# Side-chain changes in a nanobody designed against Corynebacterium thioredoxin

The target is a thioredoxin from Corynebacterium, a member of a family of small redox proteins. The site is a largely hydrophobic stretch of β-sheet with an accessible edge, flanked by helices that carry glutamate and glutamine side chains.

Target sequence: MALIDVTKDNFEATVTQPGLTIVDCWSPTCGPCMRFMPVFEKAAEENPDVTFAKLNTAEQPELGMALQIMAVPTIMAFRDGIPLYRNTGALPAKAFDDLISQARALDMDEVRRQMAAQENQE

Starting nanobody: QVQLVESGGGLVQAGGSLRLSCAASGSVGFIIRDGWYRQAPGKQRELVATIDFLGRTNYADSVKGRFTISRDNAKNTVYLQMNSLKPEDTAVYYCRHLTIYLGDFSTYWGQGTQVTVSS

Every structure and outcome here reflects how a prediction model sees the interface, and none comes from an experiment. Residues are numbered sequentially along each chain, not by an antibody scheme. Changes are always in the binder, and each trial is compared with the baseline, the best design up to that point.

## 1. I32E/R96Q/T107Y

I32E/R96Q/T107Y is predicted to impair binding. In CDR3, Q96 loses the arginine's hydrogen bond to the target Q118 backbone. Y107 rests against Q118 but bonds to the target Q114 backbone instead, and binder L98 and F105 leave Q118. In CDR1, E32 still meets target P83, probably a poor neighbor for a charge.

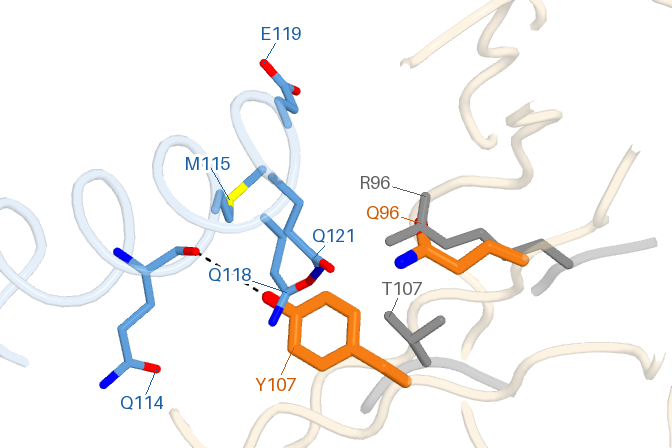
T107Y and R96Q near target Q114, Q118 and E119, with old side chains gray, new ones orange and target residues blue. Throughout, dashed lines are the polar contacts of just the one model drawn; the description keeps to bonds found in a majority of the models.

## 2. F30Y/R56K/G103Y

With F30Y/R56K/G103Y, predicted affinity decreases. CDR1 Y30 keeps target P83 and R86 but loses M76 and F78, while CDR2 K56 preserves the salt bridge to target E12. CDR3 Y103 gains hydrophobic contacts and takes over binder L102's backbone bond to target L84, and binder Y101 leaves target Y85. This rearrangement may cost more than the new packing returns.

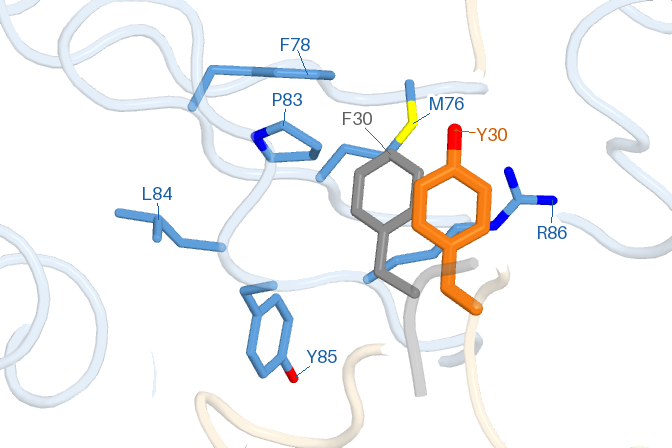
F30Y beside target M76, F78, P83 and R86.

## 3. F30L/L54A/T107D

F30L/L54A/T107D is computed to be strongly unfavorable, and the binder cannot be placed reliably. In the baseline, F30 covers target M76, F78, P83 and R86, CDR2 L54 touches target F11 and E12, and T107 hydrogen-bonds to target Q118. Disturbing all three loops together may remove too much support.

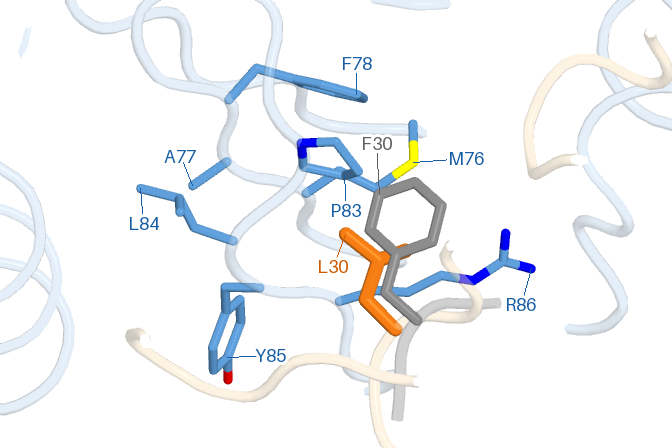
F30L with target M76, F78, P83 and R86.

## 4. F30V/I32P/L54Y

The F30V/I32P/L54Y variant is predicted to bind more tightly and becomes the baseline. Y54 gives up target F11 but spreads over E12, V15, T16 and G81, hydrogen-bonding to the G81 backbone. V30 trades target M76 and F78 for L84, and P32 keeps target P83 while adding M115. Binder F53 also reaches target L67. The tyrosine's polar anchor and a proline-stiffened CDR1 could both help, but neither is tested alone.

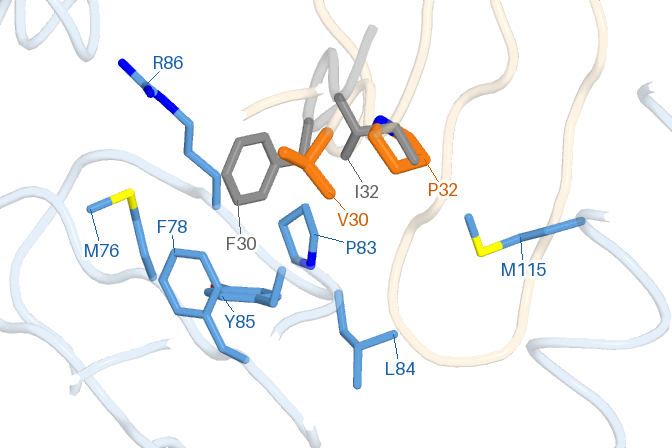
F30V and I32P near target P83, L84, R86 and M115.

## 5. R33H/F105S

After R33H/F105S, predicted binding is weaker. CDR1 H33 contacts target M115 and Q118, but the arginine's salt bridge to E119 is gone. CDR3 S105 hydrogen-bonds to target Q114, where the phenyl ring lay against both V111 and Q114. The new polar contacts apparently do not repay the lost charge pair and nonpolar cover.

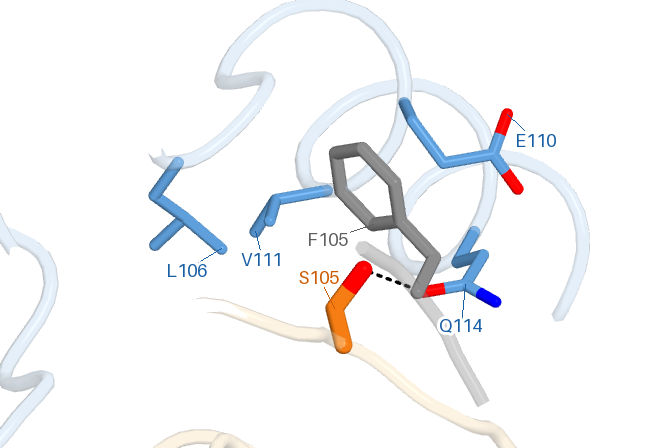
F105S near target V111 and Q114, with the old binder overlaid on the new pose.

## 6. R33M/Y54F/L98N

R33M/Y54F/L98N is computed to be unfavorable. Neither M33 nor CDR3 N98 holds a stable contact, so the salt bridge to target E119 and the leucine's packing against target M115 and Q118 disappear. F54 gains target F11 and F78 but has no hydroxyl to bond with G81. Any of these losses could contribute.

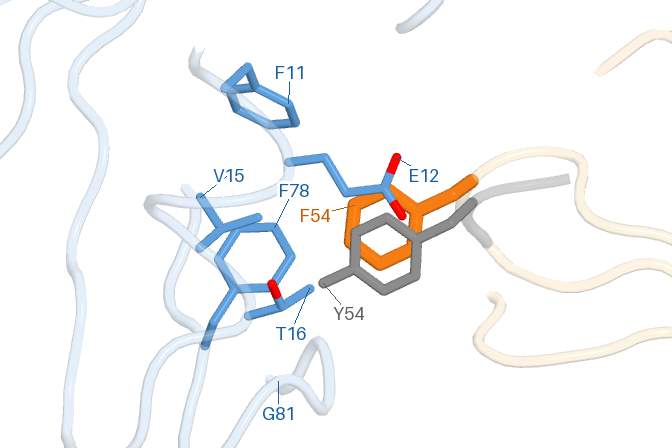
Y54F among target F11, E12, V15, T16, F78 and G81.

## 7. F53L/R96K/F105I

With F53L/R96K/F105I, predicted affinity decreases sharply. CDR2 L53 still touches target L67, F78 and P83, and I105 still touches target V111 and Q114. K96 keeps the bond to the target Q118 backbone, without the packing. Binder P32 leaves target M115, and Y54 lies less closely on target G81. Aliphatic groups may fill the space less well than rings, but these modest differences do not fully explain the drop.

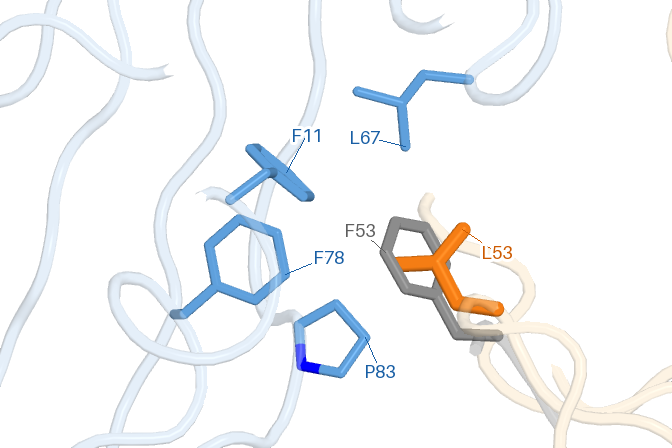
F53L beside target F11, L67, F78 and P83.

## 8. V28S/I31T

V28S/I31T is predicted to improve binding, and both changes join the baseline. Neither CDR1 position contacts the target consistently, before or after. Elsewhere, binder F53 gains target F11 and binder L98 loses target M115. The contacts offer no clear explanation, although small polar residues may suit the loop's shape or solvent exposure.

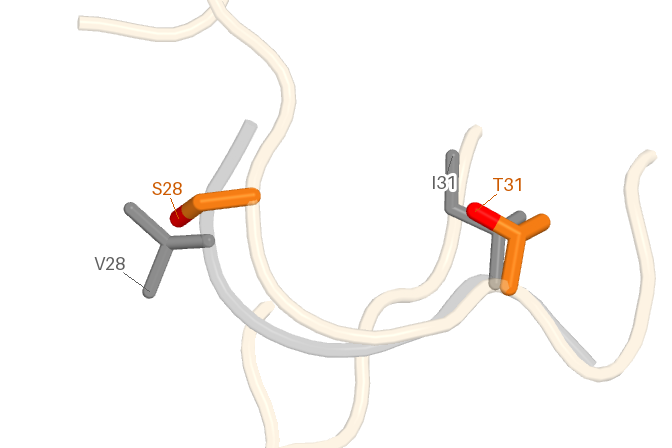
V28S and I31T, with no target residue near enough to be drawn.

## 9. Y54D/G103F

The Y54D/G103F variant is predicted to bind much more weakly. D54 loses the tyrosine's contacts and puts a negative charge near target E12, a likely source of repulsion. F103 fits against target L84, Y85, L99, Q102 and A103, where glycine had almost no contact. However, the binder shifts and its R56 loses the salt bridge to E12.

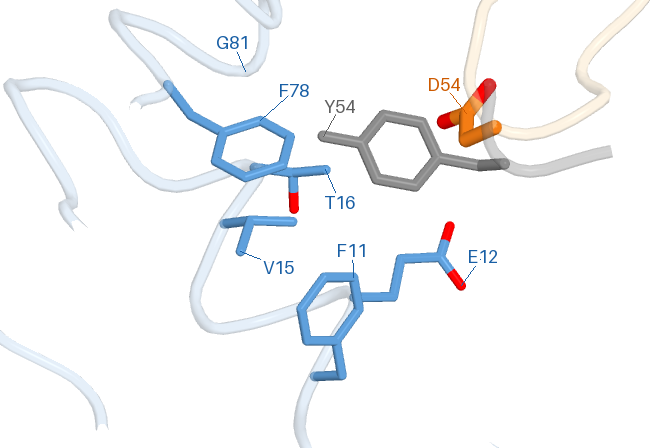
Y54D near target E12, V15, T16 and G81.

## 10. Y54F/L102I/T107H

Y54F/L102I/T107H is predicted to impair binding severely. F54 loses target G81, and binder F53 leaves target F11. H107 bonds to target Q114, whereas threonine bonded to Q118. I102 retains the backbone bond to target L84 and the surrounding packing, adding A103, so the visible losses lie at the other positions.

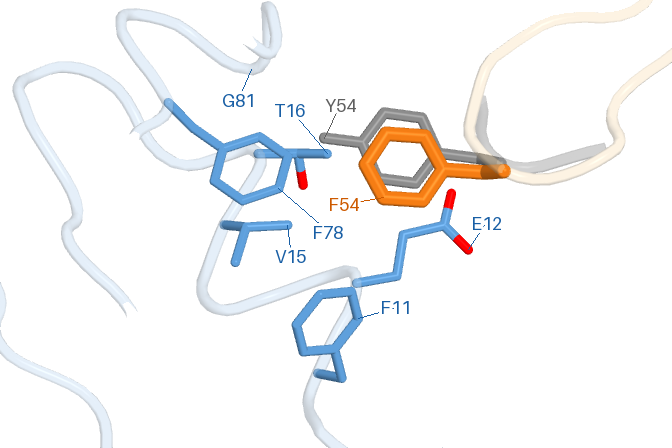
Y54F beside target E12, V15, T16 and G81.

## 11. I100R/L102Q

For I100R/L102Q, predicted binding is far weaker, and no dependable arrangement of the complex emerges. In the baseline CDR3, I100 sits against target L84 and M115, and L102 against target Y85, L99 and Q102. Charged or polar groups would probably shed water here without finding adequate partners.

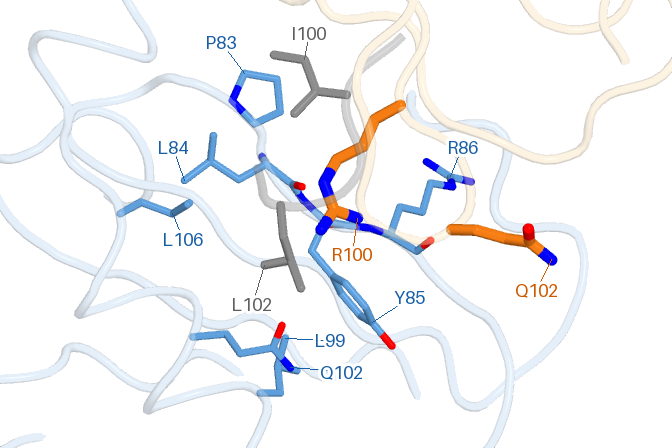
L102Q and I100R overlaid on the baseline pose, near target L84, Y85, L99 and Q102.

## 12. F53V/R96K/L102D

F53V/R96K/L102D is computed to be highly unfavorable, leaving the binder's position uncertain. Valine is probably too short to replace F53 among target F11, L67, F78 and P83. D102 would bring a charge against target Y85 and L99, and K96 may not reproduce the arginine's packing on target Q118 and E119.

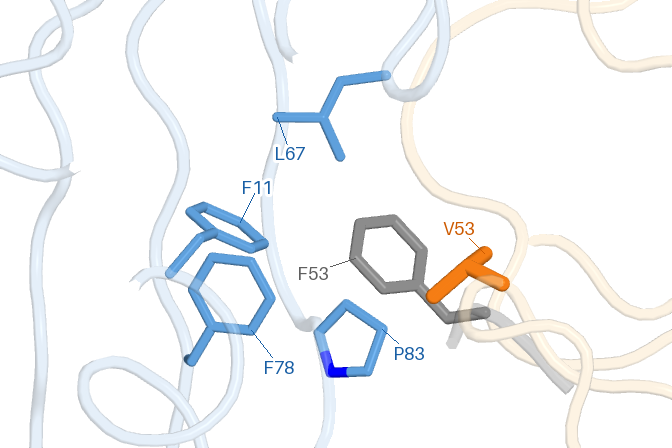
F53V overlaid on the baseline pose, with target F11, L67, F78 and P83.

## 13. F53W/Y54W

With F53W/Y54W, predicted affinity decreases greatly. W53 touches the same target residues as phenylalanine, while W54 loses target G81 and its hydrogen bond. Binder P32 leaves target P83, and binder R56 no longer pairs with target E12. The larger rings may push neighboring residues out of place.

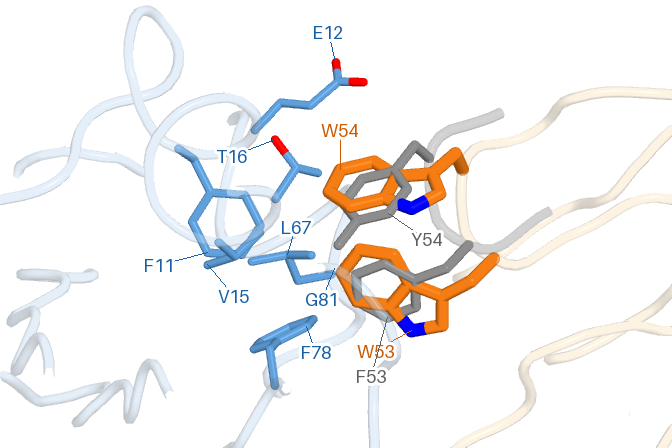
Y54W and F53W among target F11, E12, L67, F78 and G81.

## 14. Y54F/I100N/Y101K

The Y54F/I100N/Y101K variant is predicted to bind far more weakly. N100 exchanges packing on target L84 and M115 for a hydrogen bond to the P83 backbone. CDR3 K101 only grazes target L84, whereas tyrosine lay against Y85. F54 trades target G81 for F11 and F78. Reduced hydrophobic contact along the strand is a plausible cost.

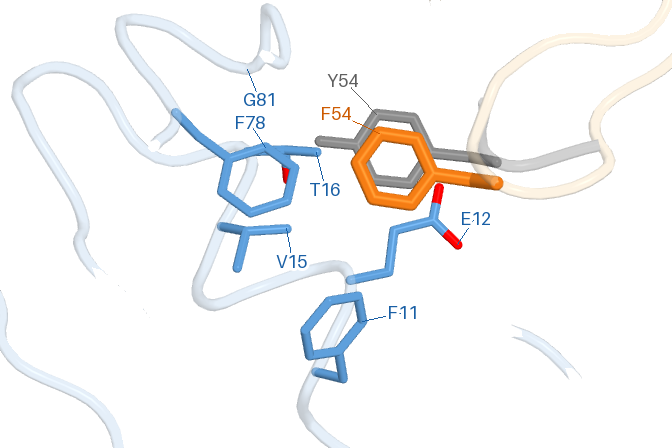
Y54F with target F11, E12, V15, T16, F78 and G81.

## 15. F53Y/I100T

F53Y/I100T is predicted to impair binding. Y53 keeps target L67, F78 and P83 but loses F11. T100 keeps target L84 but loses M115, which binder L98 now touches. Each change brings a hydroxyl into nonpolar surroundings, which may account for the result.

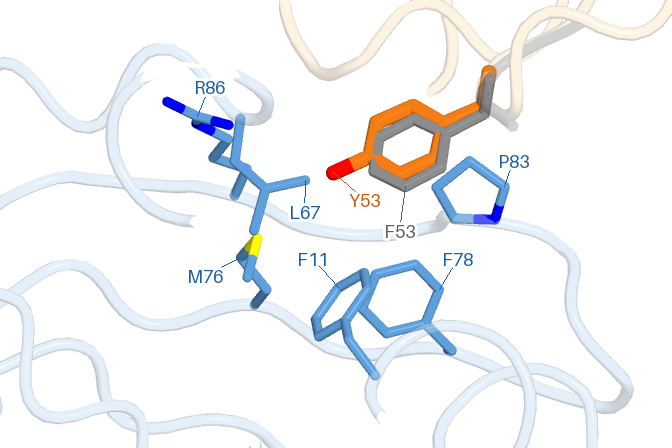
F53Y near target F11, L67, F78 and P83.

## 16. R33H/L98Y/I100W

After R33H/L98Y/I100W, predicted binding is much weaker. H33 touches target E119 without a salt bridge, and Y98 stays on target Q118. W100 keeps target M115 but moves from L84 to V111. Binder P32 and F53 lose target P83 and F11, respectively, suggesting that added bulk disturbs the fit beyond CDR3.

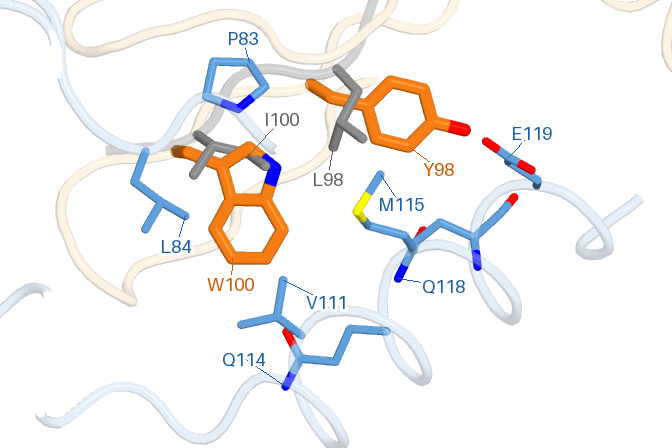
I100W and L98Y near target L84, V111, M115 and Q118.

## 17. D34M/Y54F/I100N

D34M/Y54F/I100N is computed to be unfavorable. CDR1 position 34 has no lasting target contact with either side chain. F54 gains target F11 but loses G81, while N100 bonds to the target P83 backbone and keeps L84 but loses M115. The penalty is smaller than in trial 14, which shares Y54F/I100N, suggesting that keeping Y101 helps, although D34M could also contribute.

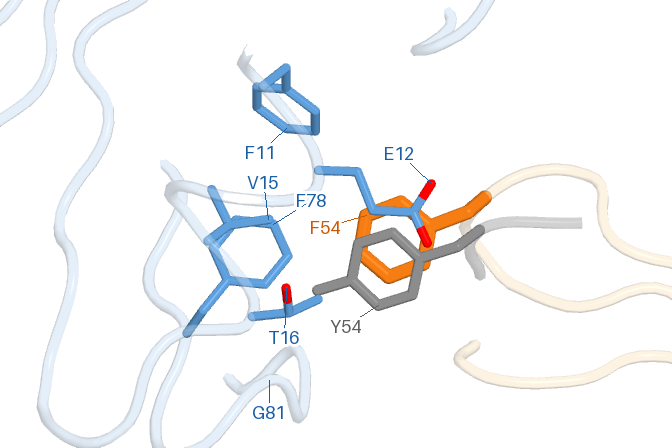
Y54F near target F11, E12, V15, T16 and G81.

## The final design and what the target favors

The best design is that of trial 8, which carries V28S/F30V/I31T/I32P/L54Y. Its predicted binding is far stronger than that of the starting nanobody, and its interface is modelled with moderate confidence.

Final nanobody: QVQLVESGGGLVQAGGSLRLSCAASGSSGVTPRDGWYRQAPGKQRELVATIDFYGRTNYADSVKGRFTISRDNAKNTVYLQMNSLKPEDTAVYYCRHLTIYLGDFSTYWGQGTQVTVSS

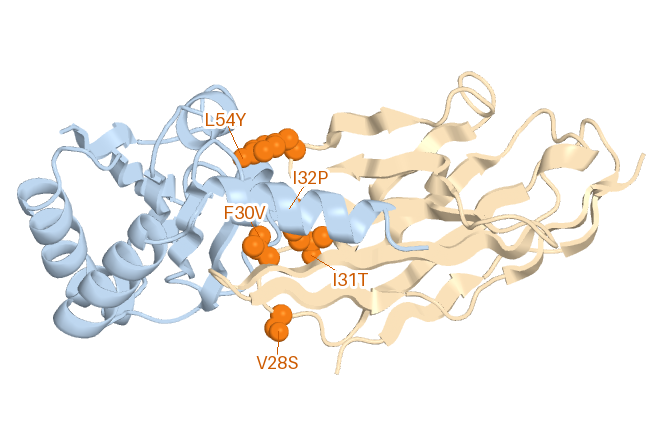
The final complex, with the target pale blue, the binder pale orange and side chains that differ from the start as orange spheres.

Because every trial combines changes, preferences at single positions are inferences. At the center, the predictions favor closely fitted hydrophobic groups: binder F53 among target F11, L67, F78 and P83, and compact V30 and P32 around target P83. Along the strand, they favor binder I100, Y101 and L102 against target L84 and Y85, with the L102 backbone bonded to L84.

At the rim, they favor a tyrosine at binder position 54 that bonds to the target G81 backbone, and binder R33 and R56 opposite target E119 and E12, respectively. Binder R96, L98, F105 and T107 add packing and hydrogen bonding along the target's C-terminal helix, while small polar residues suit the noncontacting binder positions 28 and 31.

The predictions disfavor designs with a negative charge near target E12, polar or charged replacements at binder positions 100 to 102, or no salt bridge from binder position 33. They also disfavor smaller residues at binder position 53 and tryptophan at 53, 54 or 100.